A designer working on this site has to bury a tryptophan that sits among charged groups. The target is a bacterial DUF1493 family protein, and its surface here combines one large aromatic side chain, a short hydrophobic stretch, a histidine, lysines and several acids. A loop also exposes backbone that can form hydrogen bonds. A binder therefore needs greasy contact in the middle, well-placed polar groups around it, and charges that oppose those of the target. The binder is a nanobody, numbered sequentially along the chain shown rather than by an antibody scheme. Nothing described here has been made or tested: structures and binding effects alike are computed.

Target sequence: MDIDATVHGLIEKHFWKMDNDTSLSDGDHVVLPEDMNSFLNDYSESLNVYIESFNFRRYFPNTGIWVLPNAILPEYLKTDHHKPEPLTVQMFIESAKAGRWLYD

Starting nanobody: DVQLQASGGGSVQAGGSLRLSCVASQNIFSINPVGWYRQVPGSQRERVALIHRDDIYYAGSVEGRFTISRDNAKNSIYLQMNNLKPEDSAVYYCRAQGRLNYWGQGTQVTVSS

Folding the sequences together gives this model.
């Protein structure tokens, strides 16, 4: 199995062509969280990658109701206050080679 | 503030053709990833076709039968659907994505055996 080619095939299937150093979480090729979830499911299943440690909100922070403080909101409505961390195609390639998500 | 208006659905016999249209209220199709998705009840929406810059992508199940196109002067995208099959029956949606997330209203396509 050619892991690099398989990851690029999945990227193109769910999004569009990207280079290895292209980030999905920021920059000119940012993707929507709902599309990322579909990609992650396909990626984990197709490449047998253990992704339990993948921290989704690290890369796709919530932008919730900004007039209410997080302390009184349920967890799914809380606003995250950090910038998206870069999430590159190369990170998916390296994690697939390892059989598990490497970046947490 | 941006609205997408999809139209052109209907009922046809297998082997028939339909053309879907989607008109945007603003000029957003020239620079954003835009495309068509479809959904069968009980399933997730699936991408049928996408335009990103000058590149066009199709789902394998429709390649060779469907053609997406864009008319920037009319703020519109289209989906020409030829040789329709019963499995193409679904609600079809247009979408602008990337930094955007605008969905059009669905238009029903029904293909009879």
């Amino acid at each position: 199995m050619d892991i690099d080619a398989t990851v690029h095939g999945l990227i193109e299937k769910h999004f569009w062509k990207m280079d290895n150093d292209t980030s999905l979480s920021d920059g000119d090729h940012v993707v929507l969280p709902e599309d990322m979830n579909s990609f992650l499911n396909d990626y984990s299943e197709s490449l047998n990658v253990y992704i339990e440690s993948f921290n989704f909100r690290r890369y796709f922070p919530n932008t919730g109701i900004w007039v209410l403080p997080n302390a009184i909101l349920p967890e799914y409505l809380k606003t995250d206050h950090h910038k998206p961390e870069p999430l590159t195609v190369q990170m998916f390639i390296e994690s697939a080679k390892a059989g598990r998500w490497l970046y947490d | 503030d941006v609205q997408l208006q999809a139209s052109g659905g209907g009922s046809v016999q297998a082997g028939g053709s339909l053309r879907l249209s989607c008109v945007a209220s603003q000029n957003i199709f020239s620079i954003n990833p835009v495309g068509w998705y479809r959904q069968v009840p009980g399933s997730q929406r699936e991408r049928v076709a996408l335009i990103h810059r000058d590149d066009i992508y199709y789902a394998g199940s429709v390649e060779g039968r469907f053609t997406i196109s864009r008319d920037n002067a009319k703020n519109s995208i289209y989906l020409q659907m030829n040789n329709l099959k019963p499995e193409d029956s679904a609600v079809y949606y247009c979408r602008a994505q990337g930094r955007l997330n605008y969905w059009g209203q669905g238009t029903q396509v029904t293909v009879s055996s």

In the starting model, the binder's P33 (CDR1) and H52 (CDR2) lie against the target's W16. Y57 (CDR2) covers E12, W16 and K17, and its side chain hydrogen-bonds to the backbone of K17. In CDR3, R95 forms salt bridges with E34 and D35, R99 reaches the G27 backbone and V30, and N101 rests on L32. From framework, R47 bonds to the backbone of E12, K13 and F15. This is the first incumbent, and each variant is compared with the incumbent of its moment.

The first variant is H52Y + Q97F + G98A, one swap in CDR2 and two in CDR3. Computed binding goes up, and the variant becomes the incumbent. Y52 keeps the contact with W16 and adds a hydrogen bond to H29. Position 97, previously in only light contact, now covers W16 and L32 while its backbone bonds to H29. A98 pairs backbone to backbone with V30. R95 loses its salt bridge with D35. More aromatic surface around W16 is a plausible reason, but the whole pose shifts and the three swaps can't be separated.

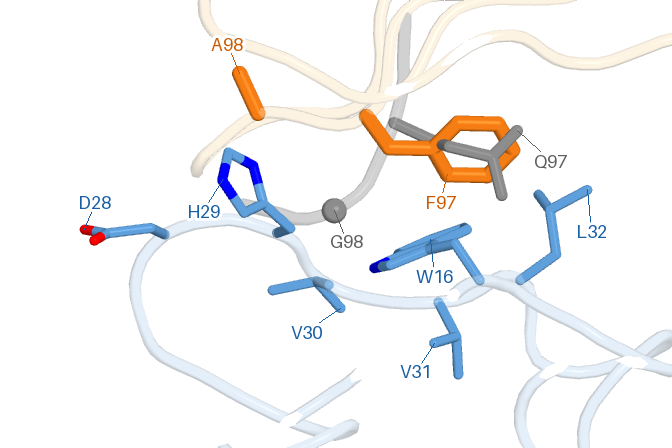
H52Y + Q97F + G98A: close-up of Q97F and G98A near target residues W16, H29, V30 and L32, with the old binder laid onto the new pose; old side chains are gray, new ones orange and target residues blue. Only one of the repeated predictions is pictured each time, with dashes for its possible hydrogen bonds; a bond that most other predictions lack is treated as absent in the text.

Next comes P33I + Y52T, which changes two neighbors of W16. It is predicted to destabilize the complex severely, so the incumbent stays. In the incumbent, P33 touches W16 and H29, while Y52 lies on W16 and hydrogen-bonds to H29. With both replaced, the model no longer settles on a reliable way for the chains to meet. Threonine has no aromatic ring to offer W16, which may contribute, though the isoleucine could matter just as much.

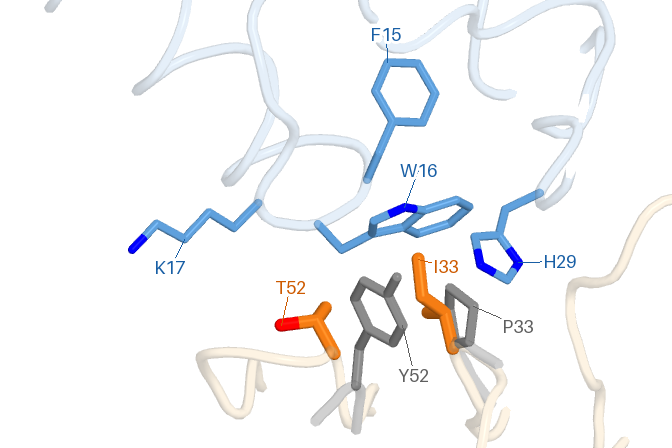
P33I + Y52T beside target residues W16 and H29, with the variant laid onto the earlier design's pose.

Y57F removes a single hydroxyl group in CDR2. The swap is expected to reduce affinity, and it isn't kept. Y57 covers E12 and W16 and bonds through its side chain to the backbone of K17; F57 only grazes E12. Since phenylalanine can't make that hydrogen bond, its loss probably explains much of the decline. This variant tests the position alone, so the effect belongs to this swap.

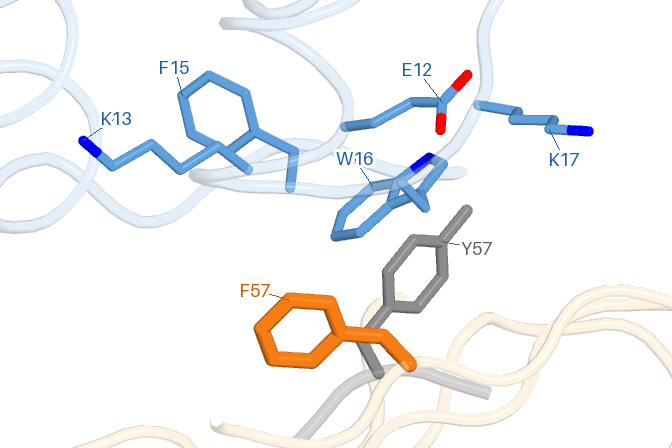
Y57F, shown with target residues E12, W16 and K17.

L50M + Y57K + F97Y spans CDR2 and CDR3. Computed binding goes down sharply, and the incumbent remains. There is no shortage of contacts: M50 touches F15 and W16, K57 bonds to the backbone of E12 and leans on K13, and Y97 stays on W16 and L32 while bonding to D35. However, the links from Y57 to K17 and from the backbone of residue 97 to H29 are gone, and N32 also leaves H29. A likely factor is the positive charge that K57 brings close to the target's own lysines, although the other two swaps may share the blame.

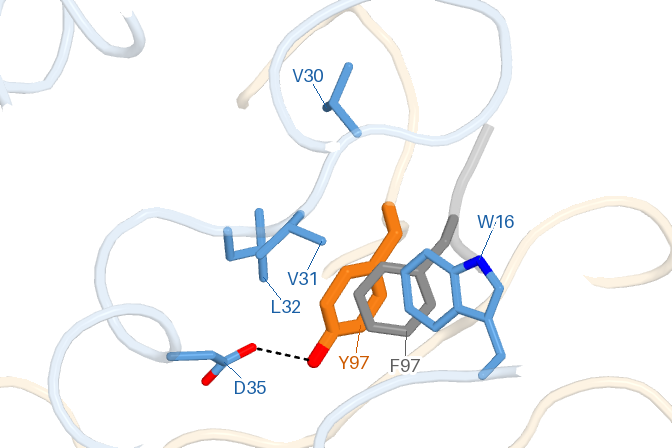
The F97Y part of L50M + Y57K + F97Y, near target residues W16, L32 and D35.

I31T + L50I makes two modest changes, one in CDR1 and one in CDR2. It is expected to enhance affinity, and both swaps carry forward. Their own contacts hardly account for this: T31 brushes H29 much as I31 did, and I50 touches W16 more lightly than L50, with slight contact to F15. Elsewhere, Y37 gains a hydrogen bond and close contact with D35, and Q44 meets E34. Against that, R95 leaves L32, and the backbone pairings of A98 with V30 and R99 with D28 disappear. The contacts leave the reason open.

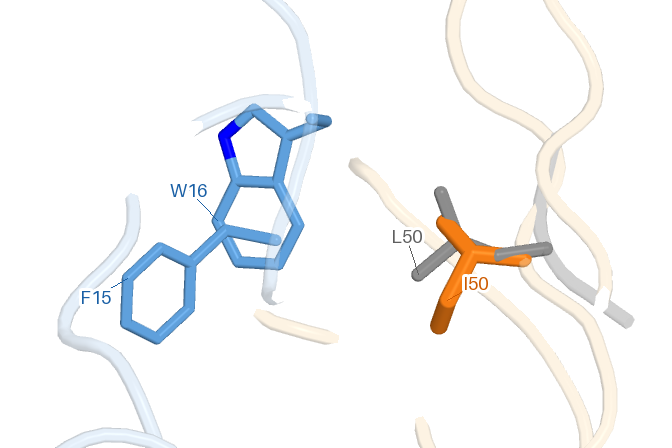
The L50I part of I31T + L50I, with target residues F15 and W16.

Y52W + Y57V + F97Y alters three aromatic positions at once. The complex is predicted to be strongly destabilized, and the incumbent is unchanged. Before the swaps, Y52 lies on W16 and bonds to H29, Y57 holds the K17 backbone, and F97 covers W16, H29, V31 and L32. Afterward no dependable arrangement emerges. Valine's side chain can't form the hydrogen bond that Y57 makes, one probable weakness among three changes that can't be told apart.

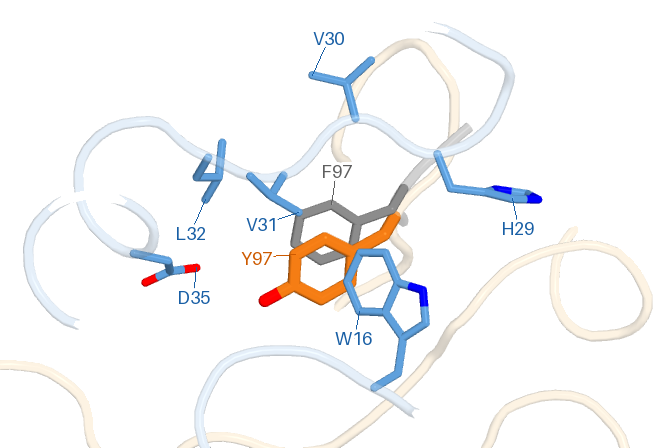
The F97Y part of Y52W + Y57V + F97Y, around target residues W16, H29, V31 and L32.

R99Y replaces a CDR3 arginine with an aromatic residue. Computed binding is essentially unchanged, and the incumbent keeps its place. R99 forms a salt bridge with D28, while Y99 has no lasting contact with the target. R47 also loses its bond to the K13 backbone and its contact with H14. That so much can go at so little predicted cost suggests the charge pair with D28 contributes little in this model.

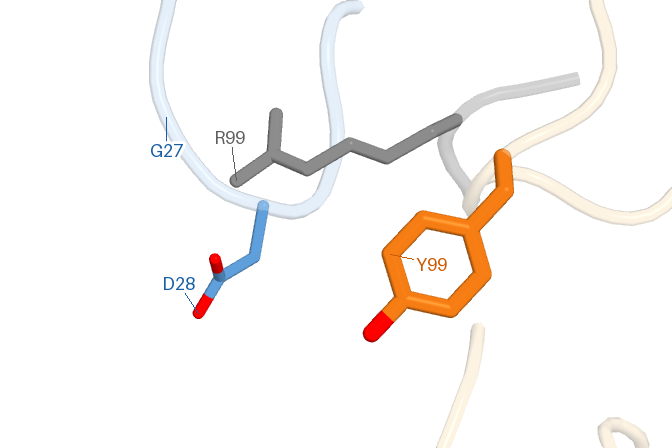
R99Y, shown beside target residues G27 and D28.

P33F puts a larger ring into CDR1. It is predicted to destabilize the complex by a wide margin, and P33 is retained. The proline sits snugly against W16 and H29; with phenylalanine there, the predicted interface loses its definition. An extra aromatic might seem welcome beside a tryptophan, so the likelier problem is size, with too little room for the bulkier side chain.

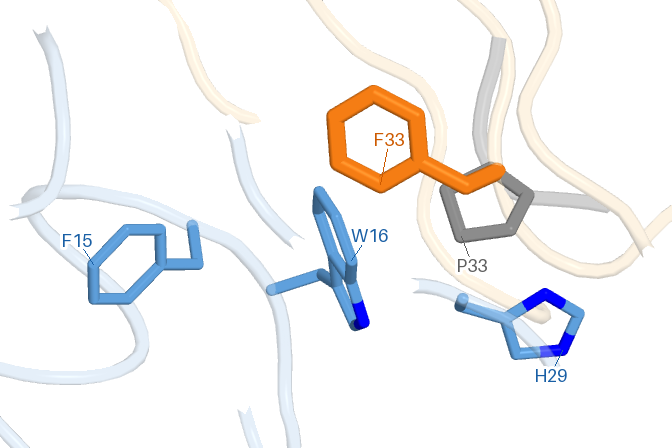
P33F near target residues W16 and H29, with the variant laid onto the earlier design's pose.

Y57K + F97L + R99L changes one CDR2 residue and two in CDR3. Computed binding falls a long way, and none of the swaps is adopted. The incumbent has Y57 bonded to the K17 backbone, F97 spread over W16, H29, V31 and L32, and R99 paired with D28. The variant yields no trustworthy docking. Leucine is greasy but lacks the aromatic ring of F97, which may weaken its match to W16; the lysine and the second leucine remain equally open explanations.

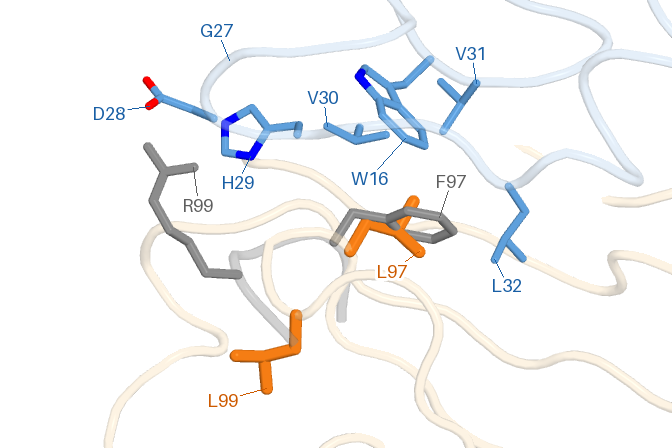
The F97L and R99L parts of Y57K + F97L + R99L, by target residues W16, D28, H29 and L32, with the variant laid onto the earlier design's pose.

P33G + Y52F + F97I touches all three CDRs. The combination is expected to reduce affinity greatly, so the incumbent stands. P33 and F97 both contact W16 and H29, and Y52 joins them with its hydrogen bond to H29. Once all three change, the modelled binding mode becomes uncertain. F52 keeps the ring but lacks the hydroxyl needed for the H29 bond, a reasonable partial explanation that this combination can't confirm.

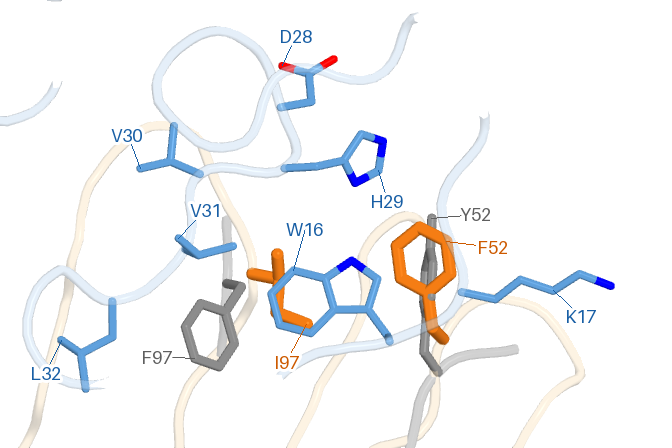
The Y52F and F97I parts of P33G + Y52F + F97I, with target residues W16, H29, V31 and L32.

I50Y + Y52F shifts a hydroxyl-bearing ring from one CDR2 position to another. Computed binding drops heavily, and the pair is discarded. I50 makes only light contact with F15 and W16, whereas Y52 lies on W16 and bonds to H29. No single placement of the variant can be relied on. Tyrosine is much larger than isoleucine and may crowd position 50, but Y52F could be responsible too.

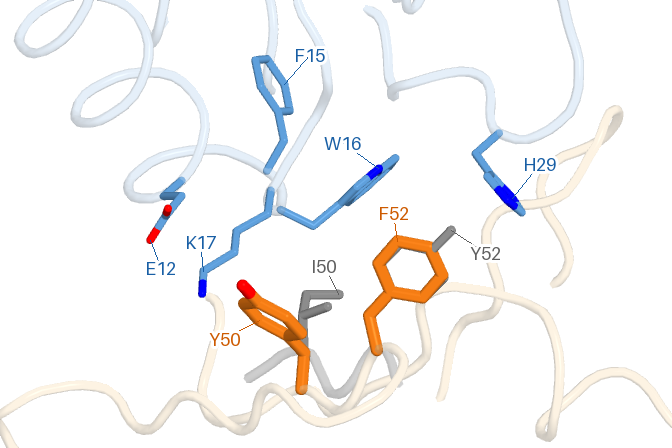
I50Y + Y52F, shown with target residues F15, W16 and H29.

R95L swaps a charged CDR3 side chain for a hydrophobic one. It is predicted to stabilize the complex and becomes the incumbent. By this stage R95 merely skims L32, while L95 rests firmly on it. R45 gains a salt bridge with E34, and the backbone pairings of A98 with V30 and R99 with D28 return. In exchange, Q44 leaves E34, and R47 loses the K13 backbone and H14. Leucine against leucine is a natural hydrophobic match, and here the swap stands alone.

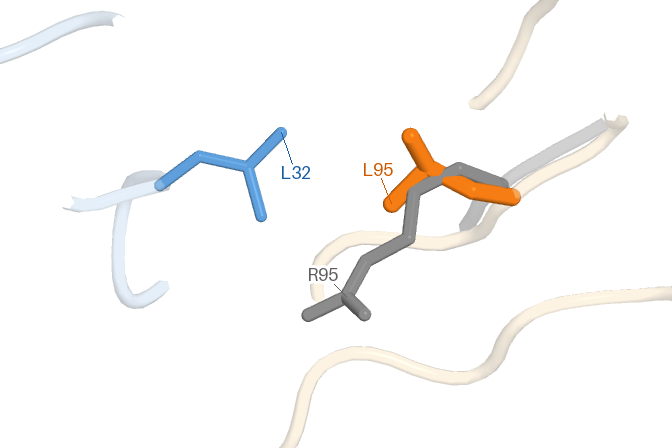
R95L, shown against target residue L32.

A98G + N101D makes two small changes near the end of CDR3. Computed binding goes down by a large amount, and the incumbent holds. A98 pairs with the V30 backbone, and N101 bonds to that backbone through its side chain while resting on L32. G98 keeps only loose contact with G27 through V30, and D101 ends up near the target's N70. The pose shifts, and both N32 and the backbone of F97 lose H29. Aspartate adds a negative charge where N101 had faced hydrophobic L32, which may hurt; the glycine's share is unknown.

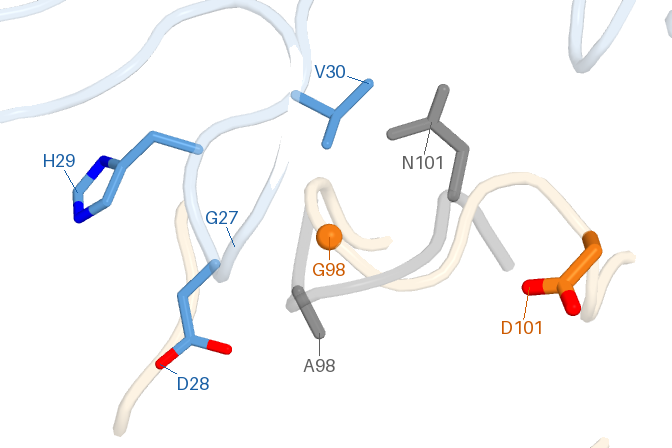
A98G + N101D near target residues G27, D28, H29 and V30, with the old binder laid onto the new pose.

F97Q + N101D pairs a polar swap at 97 with aspartate at 101. The variant is predicted to be far less stable as a complex, and neither change is kept. F97 covers W16, V31 and L32 and bonds to H29 through its backbone, while N101 holds the V30 backbone and touches L32. The altered pair leaves the model without a convincing interface. Polar glutamine is probably a poor substitute on this hydrophobic patch, though D101 may do harm as well.

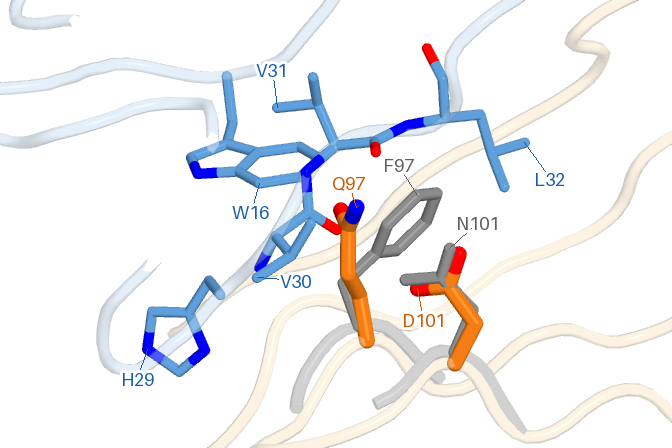
F97Q + N101D beside target residues W16, H29, V30 and L32, with the variant laid onto the earlier design's pose.

L95D + R99D puts two acids into CDR3. Affinity is expected to fall steeply, and the incumbent is retained. L95 gives up its hold on L32, and D95 finds no stable partner. D99 moves from D28 to D26 and G27, pairing with the G27 backbone. R45 now reaches L32 and E34, but N32 loses H29 and Y37 loses its bond to D35. Repulsion between the new acids and the target's acidic residues is a sensible reading, with the two contributions unresolved.

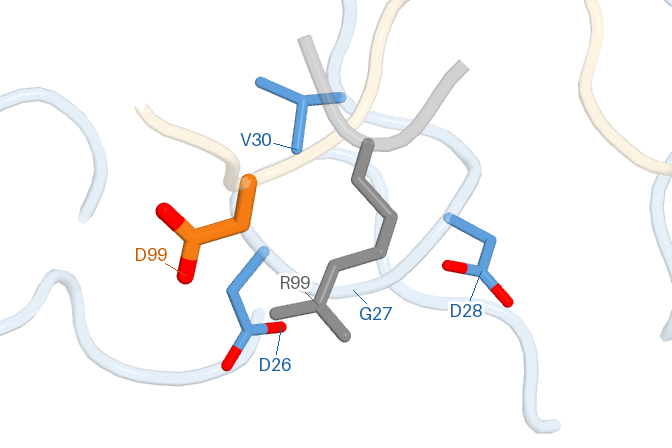
The R99D part of L95D + R99D, close to target residues D26, G27 and D28.

T31Y + Y52E + Y57G changes one CDR1 residue and two in CDR2. The predicted complex is badly destabilized, and the incumbent carries on. T31 had only slight contact with H29, but Y52 and Y57 both cover W16 and supply hydrogen bonds to H29 and the K17 backbone. After the swaps, the computed pose can't be trusted. Glycine has no side chain with which to replace Y57's contacts, a likely loss, though not one that can be isolated here.

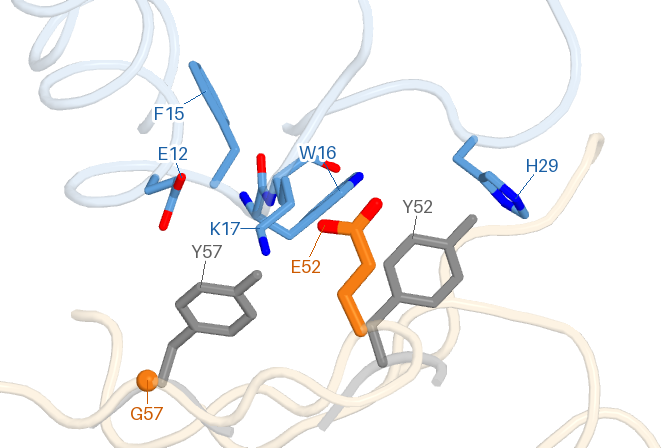
The Y52E and Y57G parts of T31Y + Y52E + Y57G, around target residues E12, W16, K17 and H29, with the variant laid onto the earlier design's pose.

D55E + F97W + R99S combines a longer acid, a larger aromatic and a small polar residue. Computed binding goes down, and the incumbent remains in place. D55 forms a salt bridge with K17 that E55 reduces to a glancing contact. W97 still covers W16 and L32 but loses V31 and the backbone bond to H29; S99 just grazes D28. A98 and N101 also lose V30, and N101 leaves L32. Glutamate has the right charge, so its extra length may be what disturbs the K17 pairing, but the overall decline belongs to the trio.

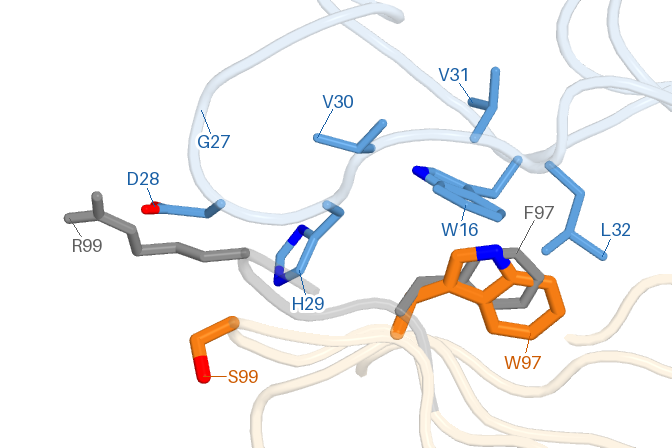
The F97W and R99S parts of D55E + F97W + R99S, near target residues W16, D28, H29 and L32.

L95N + F97S replaces two hydrophobic CDR3 residues with smaller or more polar ones. It is expected to reduce affinity, and the incumbent stays. N95 has only faint contact with L32, where L95 sat firmly. S97 keeps W16 and the backbone bond to H29 but gives up V31 and L32. Q44 regains E34. Less hydrophobic cover over L32 is the simplest explanation, shared between the two positions.

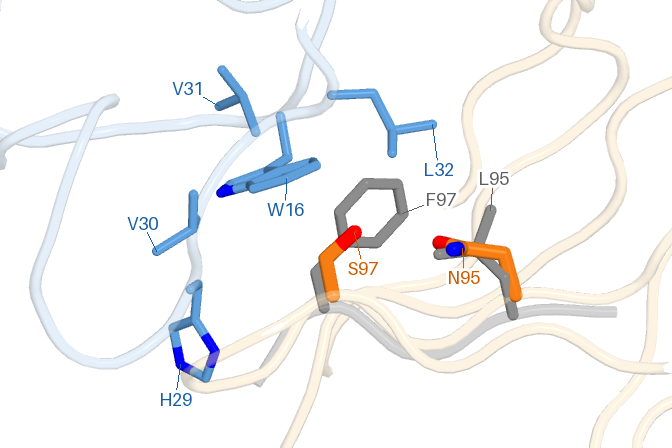
L95N + F97S, shown with target residues W16, H29, V31 and L32.

P33W places the largest aromatic side chain at the CDR1 proline. Computed binding collapses, and the swap is rejected. P33 touches W16 and H29, but the model gives no firm account of how the tryptophan variant would sit. As with P33F, which was also tested alone, excess bulk is the likely difficulty.

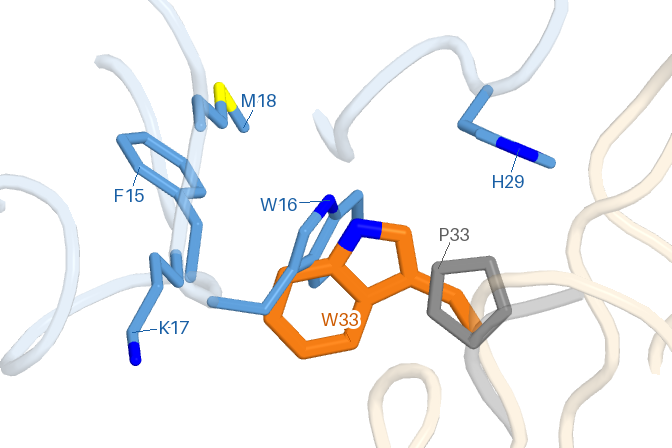
P33W by target residues W16 and H29, with the variant laid onto the earlier design's pose.

The best design overall is therefore the incumbent set by R95L. It carries I31T, L50I, H52Y, R95L, Q97F and G98A, and its computed binding is far stronger than that of the starting nanobody.

Final nanobody: DVQLQASGGGSVQAGGSLRLSCVASQNIFSTNPVGWYRQVPGSQRERVAIIYRDDIYYAGSVEGRFTISRDNAKNSIYLQMNNLKPEDSAVYYCLAFARLNYWGQGTQVTVSS

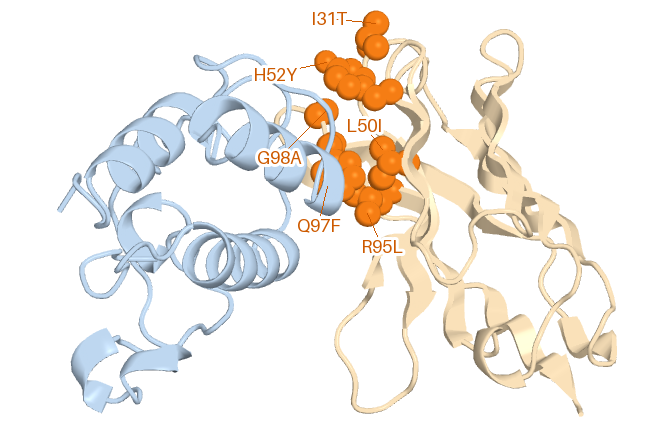
The whole final complex, with the target in pale blue, the binder in pale orange and the side chains that differ from the start as orange spheres.

For this target, the predictions favor a binder that surrounds W16 closely without crowding it. Position 33 wants a compact proline: phenylalanine and tryptophan each fail there alone, while isoleucine and glycine fail only in company. Position 57 wants tyrosine, since losing just its hydroxyl weakens the predicted complex. Tyrosine also looks best at 52, where it meets both W16 and H29, and phenylalanine at 97, where it spans W16, V31 and L32. The alternatives at 52 and 97 were always combined with other swaps, so those preferences are less certain.

L32 favors a hydrophobic partner at 95, where leucine improves on arginine by itself. Along the neighboring loop, A98 and N101 engage the V30 backbone; glycine at 98 and aspartate at 101 appear only in losing combinations. Position 99 is more forgiving, as tyrosine does about as well as arginine, but an acid there is best avoided near D26 and D28. At the edges, the model pairs D55 with K17, R45 with E34 and Y37 with D35, while N32 meets H29 and R47 holds the H14 and F15 backbone. Of these, only D55 was varied, and never alone. Isoleucine at 50 and threonine at 31 are worth keeping, though their benefit comes as a pair and remains unexplained. What to avoid, on these predictions, is bulk at 33, lost hydroxyls at 57, and new acids facing the target's acidic side.